The target, a DUF721 domain-containing protein from Spirochaetota, has the sequence: MKEKTTQELLDMLLSRLHIDDSNPLAVIYHEWMEIVGPDIAAHTKIFDVRGKVLVIEADHPTWASMVMMRKKQIIGRLKRQFPELEISQLQVRSHS

The starting design, a 64-residue minibinder, has the sequence: SPANMTPKGKRFYVFGQAEKIQKALKQVKKDRREAGKDKKARRQVRRNDQKVRRMIYRNLRMLQ

In silico complex, binder last:
Amino acid sequence: MKEKTTQELLDMLLSRLHIDDSNPLAVIYHEWMEIVGPDIAAHTKIFDVRGKVLVIEADHPTWASMVMMRKKQIIGRLKRQFPELEISQLQVRSHS
Amino acid sequence: SPANMTPKGKRFYVFGQAEKIQKALKQVKKDRREAGKDKKARRQVRRNDQKVRRMIYRNLRMLQ
Repeated sequence: MKEKTTQELLDMLLSRLHIDDSNPLAVIYHEWMEIVGPDIAAHTKIFDVRGKVLVIEADHPTWASMVMMRKKQIIGRLKRQFPELEISQLQVRSHS
Repeated sequence: SPANMTPKGKRFYVFGQAEKIQKALKQVKKDRREAGKDKKARRQVRRNDQKVRRMIYRNLRMLQ
């Protein structure tokens, strides 16, 4: 009897996010890119959802600033498409 | 965590957690390589690995 490695467990989690035929991971990925555009999306990602706060991680403060400039647009879009999450705030983290 | 969320809401939430978990595991692997045979460092790596495993299990359960 072998215990699964941590990487294998993570692979199981990632696979379960992709296997559902409704494919919400693909929807989430496309929604983020559609909201912020391909340039910002290439330098950012959804890091966490904490209560009513969406946490975004940017790889540089410049990209974090660009996300913050679109804060109201992003929150409005998320309220329409994911109303059950009740997202009302955006936090952006970067390496600085 | 949001126990009353729809299936789509749960998947969106877990997606955010999965990004955090991926980074944490990458750091554990880096720390494991850097720890080499240092017993104190390896013990810390094992503790951090267990934290990552617990995060994964919680999120797998949410997607049930």

The site has two parts. A target helix presents Thr6, Gln7, Leu9, Leu10, Leu13, Arg16 and Leu17 to the binder's two helices. Beside it, target Leu25, Ile28, Tyr29, Ile46 and Val49 form a largely nonpolar surface that meets binder Phe12 and Phe15. All structures and outcomes described here are computed predictions, and none comes from an assay. Each mutant is made from, and compared with, the best design so far, called the baseline.

The first mutant combines T6S and Q17E, and it ranks about level with the baseline. Neither original residue, Thr6 in a binder loop or Gln17 in helix 1, has a stable partner on the target. Ser6 now grazes target Asp48, Glu17 forms a salt bridge with target Lys45, and binder Arg11 settles against target Leu17. An exposed charge pair may gain little more than it costs in lost hydration. Neither replacement is kept.

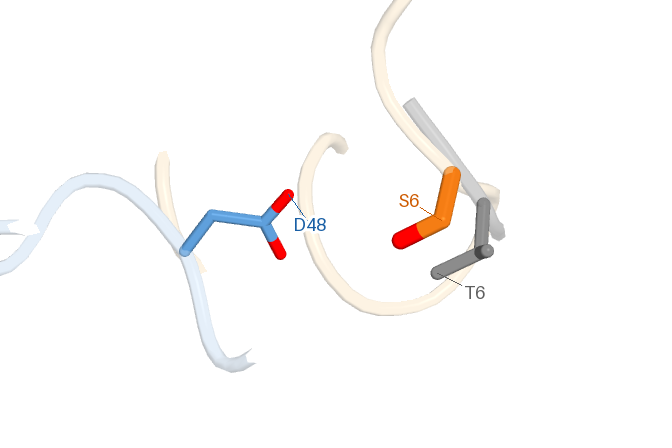
T6S near target Asp48, with the old side chain in gray, the new one in orange and the target residue in blue. Dashes in these pictures mark polar contacts in a single prediction; the text follows the consensus of the predictions, so the two can differ.

K8R, early in helix 1, leaves predicted binding essentially unchanged. The lysine only brushes target Glu84, and the arginine only brushes target Val49. The positive charge is conserved, and neither side chain is closely engaged in this pose. Lys8 stays.

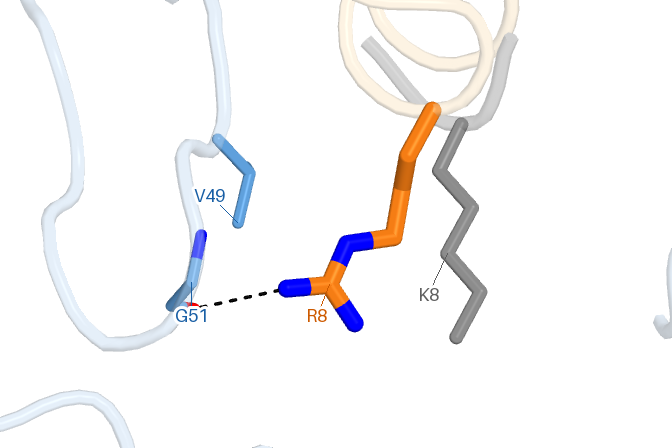
K8R beside target Val49 and Gly51.

The calculation is indifferent to E19S with Y57I. In helix 1, Ser19 comes just within reach of target Tyr29, where Glu19 had no lasting contact. In helix 2, Ile57 gives up the tyrosine's packing against target Leu9, while neighboring Ile56 gains contact with target Leu13. These changes may offset each other, or each may matter little. The baseline stands.

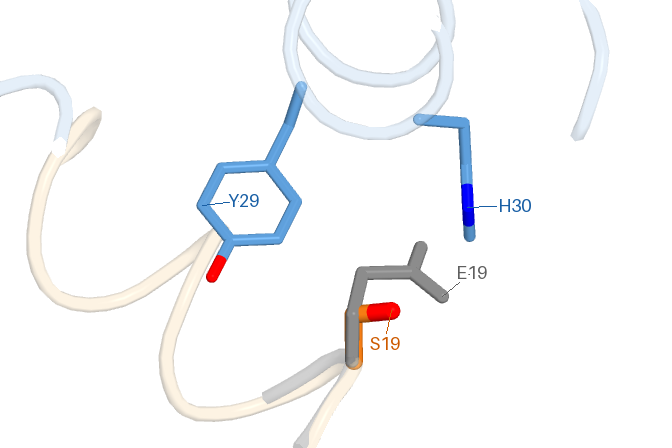
E19S with target Tyr29 and His30.

Pairing L25F in helix 1 with I56L in helix 2 gives about the same rank. Phe25 covers target Thr6 and Gln7 as the leucine did, and Leu56 keeps target Leu9 and Leu10 while adding Leu13. Binder Leu60 also reaches target Met12. However, binder Ile21, Lys29 and Val52 lose their contacts with target Leu10, Gln7 and Thr6, respectively. The packing seems to be redistributed without being improved, and the pair is set aside.

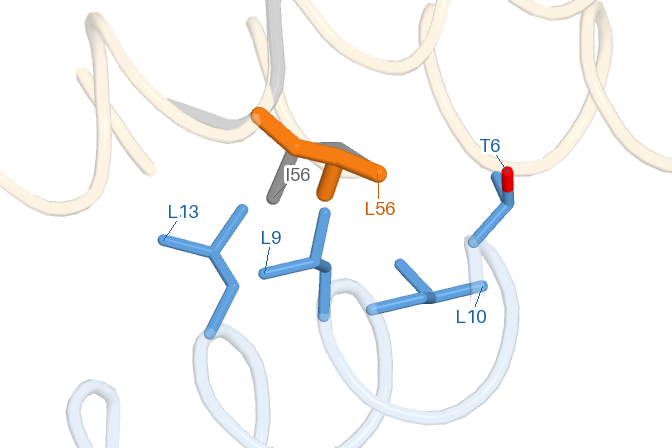
I56L among target Thr6, Leu9, Leu10 and Leu13.

Y57R and R58K, adjacent in helix 2, together make no appreciable difference to the prediction. Position 57 trades packing against target Leu9 for a salt bridge with target Glu3, and binder Ile56 picks up target Leu13. Position 58 has no steady partner as either arginine or lysine. Position 57 thus appears to tolerate aromatic, aliphatic and charged side chains. Neither replacement is carried forward.

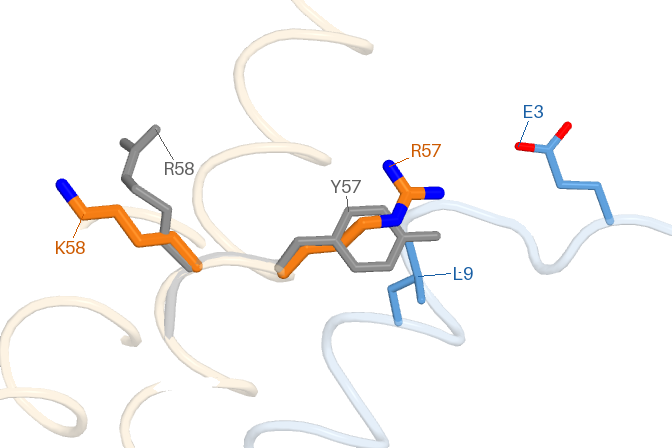
Y57R and R58K with target Glu3 and Leu9.

T6S alone ranks alongside the baseline. Where the threonine had no stable contact, the serine forms a hydrogen bond to the backbone of target Val49, and binder Arg11 again leans on target Leu17. A new hydrogen bond need not bring a net gain, since both partners can otherwise bond to water. The binder retains Thr6.

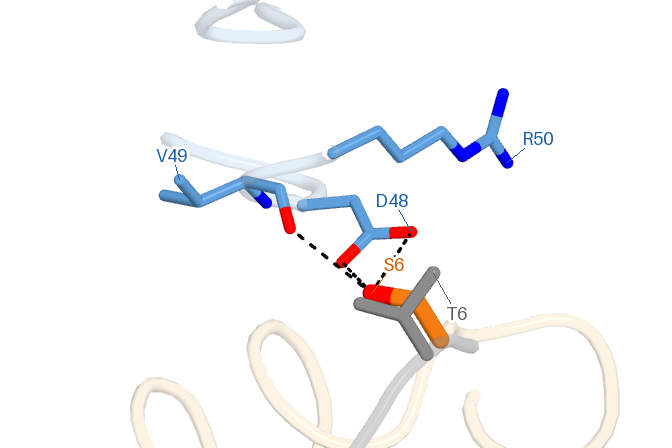
T6S beside target Asp48, Val49 and Arg50.

L25F alone is neither favored nor disfavored. The ring rests on target Thr6 and Gln7, as the leucine did, and binder Arg11 gains contact with target Leu17. The losses at binder Ile21, Lys29 and Val52 recur, which ties them to L25F. The bulkier ring probably displaces its neighbors without reaching any new surface itself, and it is not adopted.

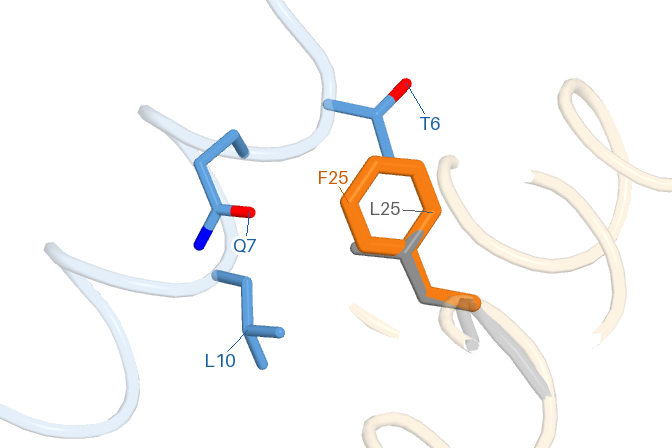
L25F against target Thr6, Gln7 and Leu10.

The mutant carrying Q17L and L60Q is strongly disfavored by the calculation. Its position on the target cannot be modelled reliably, so only the old contacts offer clues. Gln17 in helix 1 has no stable partner, whereas Leu60 in helix 2 lies against target Leu13 and Arg16. A polar amide would plausibly suit that leucine-rich face poorly, but neither replacement is tested alone, and Q17L may contribute. Both are discarded.

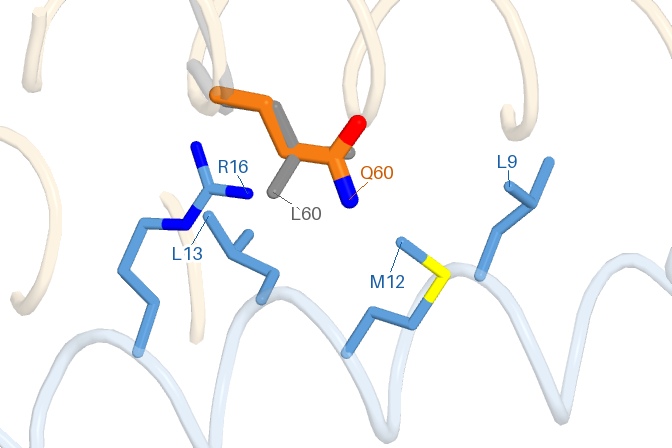
L60Q laid onto the baseline pose, with target Leu9, Met12, Leu13 and Arg16.

With I21L and D49N, the rank holds about steady. In helix 1, Ile21 packs against target Leu10, while the differently branched leucine only skims target Leu10 and Leu13. In helix 2, Asn49 preserves the aspartate's hydrogen bond to target Thr6, suggesting that this bond needs a polar group but no charge. The baseline is unchanged.

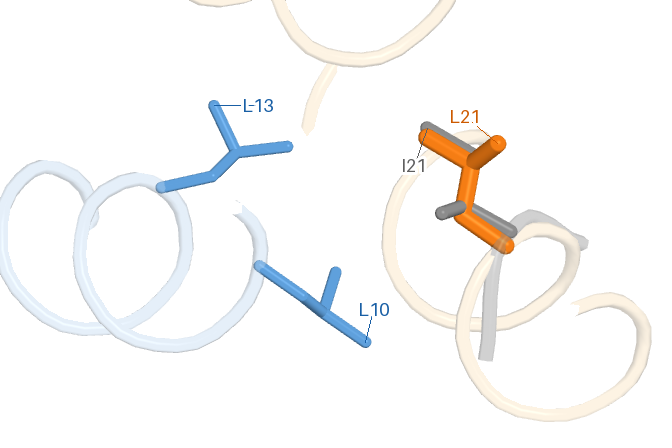
I21L near target Leu10 and Leu13.

R53L, in helix 2, is predicted to weaken binding. The arginine forms hydrogen bonds to target Thr6 and the backbone of target Lys4, and it also lies against target Thr6 and Leu9. Leucine retains only the contact with Leu9. It can imitate part of the arginine's aliphatic stem but none of its polar head, which likely explains the loss. Arg53 stays.

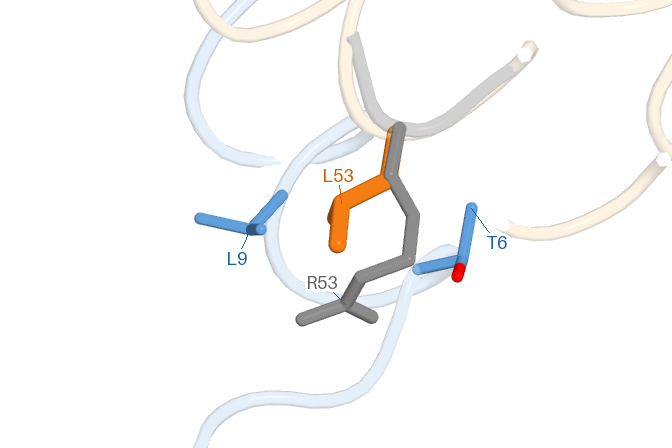
R53L with target Thr6 and Leu9.

The combination of F12E and L25P, both in helix 1, ranks lower. Phe12 nestles against target Ile28, Ile46 and Val49, whereas the glutamate finds no stable contact. Pro25 still meets target Thr6 and Gln7 and adds Leu10, but the binder shifts, separating its Gln22 from target Leu10 and its Lys29 from target Gln7. A carboxylate is ill suited to a nonpolar patch, and proline lacks the backbone NH that a helix uses. Either could be responsible, and both are dropped.

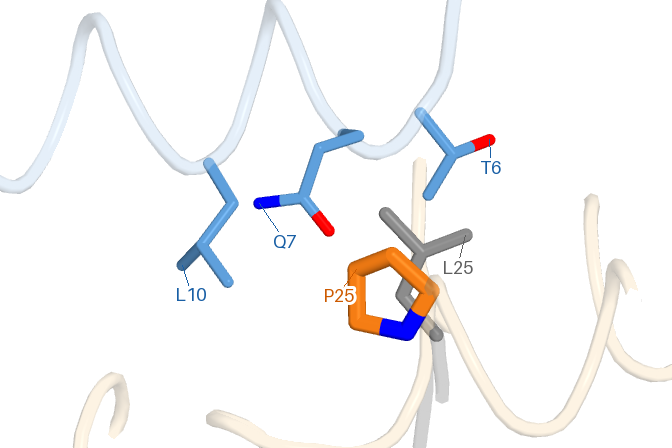
L25P with target Thr6, Gln7 and Leu10.

R11L with K29Q, also in helix 1, is predicted to strengthen binding greatly. Arg11 had a hydrogen bond to the backbone of target Arg16, while Leu11 lightly touches target Leu17 and Leu25. Lys29 had a hydrogen bond to target Gln7, which Gln29 merely grazes. These sparse contacts do not explain so large a gain. An uncharged side chain near the target's leucines may let the helix seat better, but the effects of the two replacements cannot be separated. This mutant becomes the baseline.

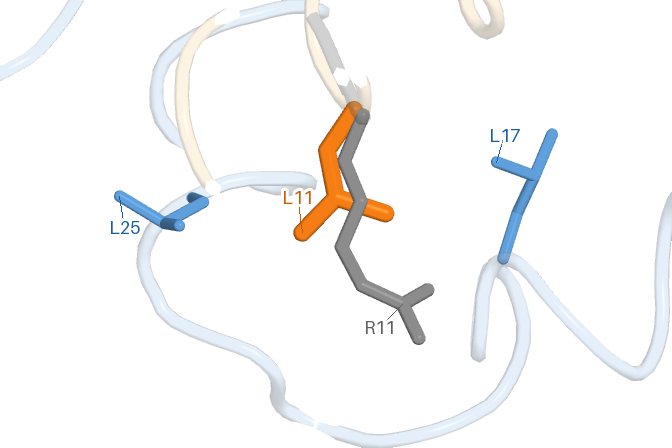
R11L near target Leu17 and Leu25.

In this new background, T6S ranks higher. The binder loop now lies against target Asp48, with Thr6 packing against it and bonding to it through both backbone and side chain. Serine keeps a hydrogen bond to Asp48, and farther away binder Leu60 regains contact with target Arg16. Removing the threonine's methyl group may ease the fit once the loop is engaged, which would account for the same replacement being neutral earlier. T6S joins R11L and K29Q in the baseline.

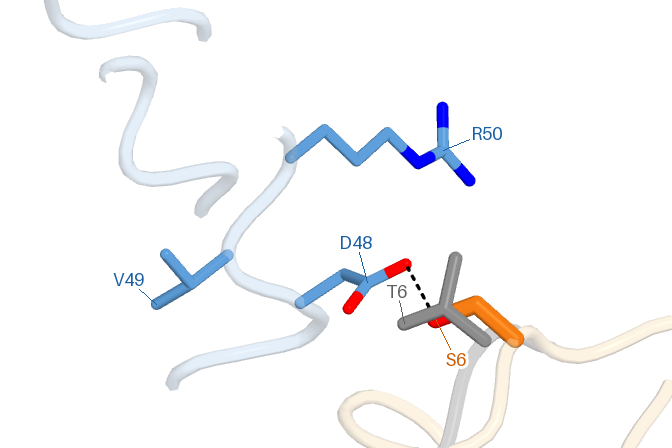
T6S with target Asp48, Val49 and Arg50.

Q44K has no evident effect on predicted binding. This helix 2 position makes no lasting contact with the target as either glutamine or lysine, so the added charge presumably has nothing nearby to act on. Gln44 is retained.

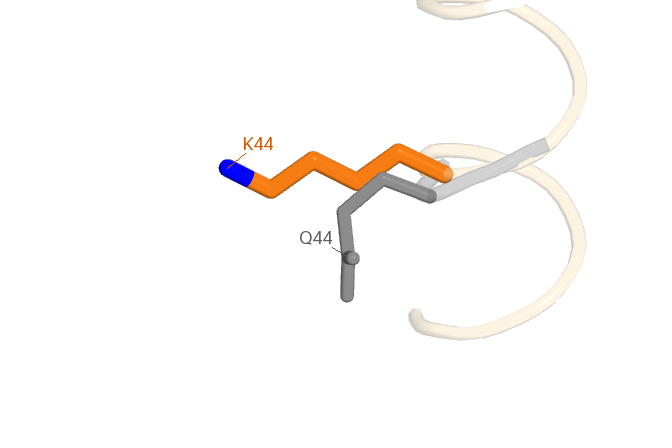
Q44K, with no target residue close enough to be drawn.

S6K ranks far lower than the baseline. The serine's hydrogen bond to target Asp48 disappears, and the lysine makes only glancing contact with target Asp48 and Arg50. Although lysine complements aspartate in charge, it is probably too long to bond where the small hydroxyl does, and Arg50 may repel it. The loop keeps Ser6.

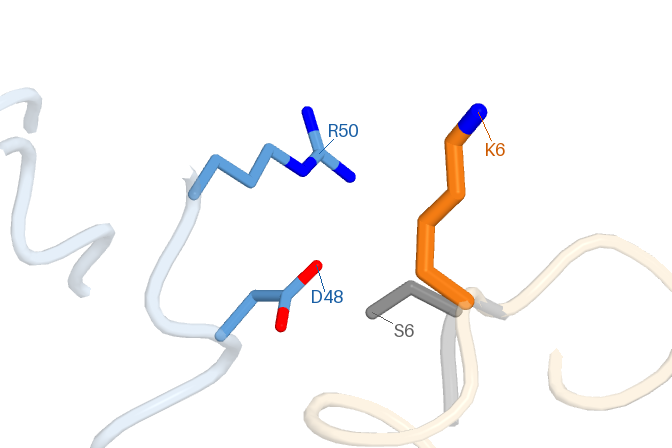
S6K near target Asp48 and Arg50.

The calculation strongly disfavors F15Y in helix 1. In the baseline, Phe15 sits among target Leu17, Ile19, Leu25, Ala26 and Tyr29. Tyrosine adds a hydrogen bond to the backbone of target Leu17 but loses contact with target Ile19 and Leu25. Accommodating the hydroxyl apparently costs more in nonpolar packing than the bond returns, and the replacement is rejected.

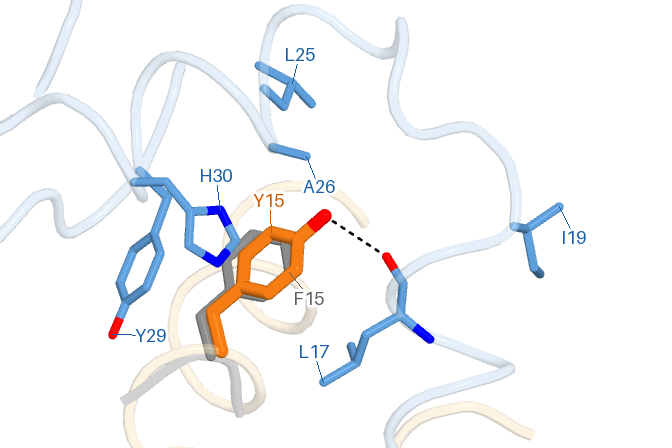
F15Y among target Leu17, Ile19, Leu25, Ala26, Tyr29 and His30.

F15Q is predicted to weaken binding severely. Of the phenylalanine's partners, glutamine keeps only target Tyr29, and binder Phe12 also loses its contact with target Asp48. The smaller, polar side chain presumably leaves the hydrophobic pocket poorly filled. Taken with F15Y, this suggests that the pocket selects for both the shape and the nonpolar character of phenylalanine. Phe15 stays.

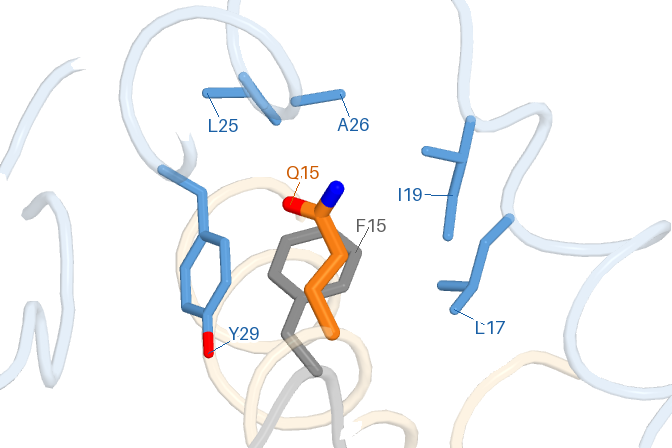
F15Q among target Leu17, Ile19, Leu25, Ala26 and Tyr29.

The best design overall carries T6S, R11L and K29Q, ranks far higher than the starting design, and has a confidently predicted interface. Its sequence is: SPANMSPKGKLFYVFGQAEKIQKALKQVQKDRREAGKDKKARRQVRRNDQKVRRMIYRNLRMLQ

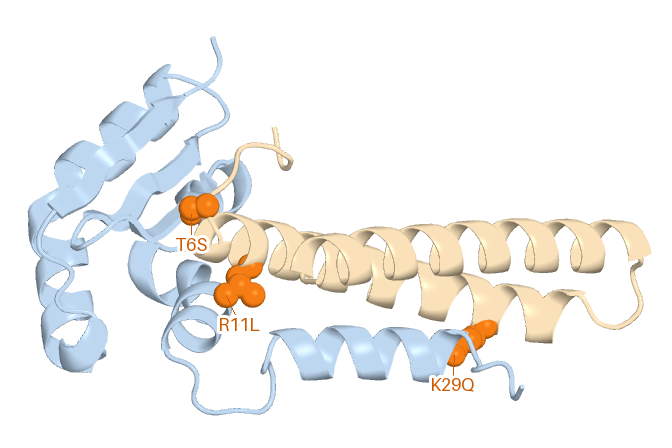
The whole final complex, with the target in pale blue, the binder in pale orange and the side chains from T6S, R11L and K29Q as orange spheres.

Against this target, the predictions favor a binder with two phenylalanines in helix 1. Phe15 fills the pocket bounded by target Leu17, Ile19, Leu25, Ala26 and Tyr29. Phe12, whose role is not tested in isolation, spans target Leu25, Tyr29 and the strand from Ile46 to Val49. Polar contacts border these rings: binder Ser6 and the Gly9 backbone bond to target Asp48, while binder Glu19 and the Gly16 backbone bond to target Tyr29. Leucine at binder position 11 and glutamine at 29 are favored as a pair, and in their presence serine is preferred at position 6.

Along the target's leucine-rich helix, the favored design places nonpolar side chains at binder positions 14, 21, 25, 52, 56, 60 and 63. At the end of that helix, a polar side chain at binder position 49 bonds to target Thr6, and binder Arg53 engages target Glu3, Lys4 and Thr6. Binder positions 44, 57 and 58 appear tolerant of change. The predictions argue against tyrosine or glutamine at 15, lysine at 6 and leucine at 53, and against the combinations Q17L with L60Q and F12E with L25P. They give little reward for an extra salt bridge at the rim, and they favor preserving close nonpolar packing over trading it for a hydrogen bond.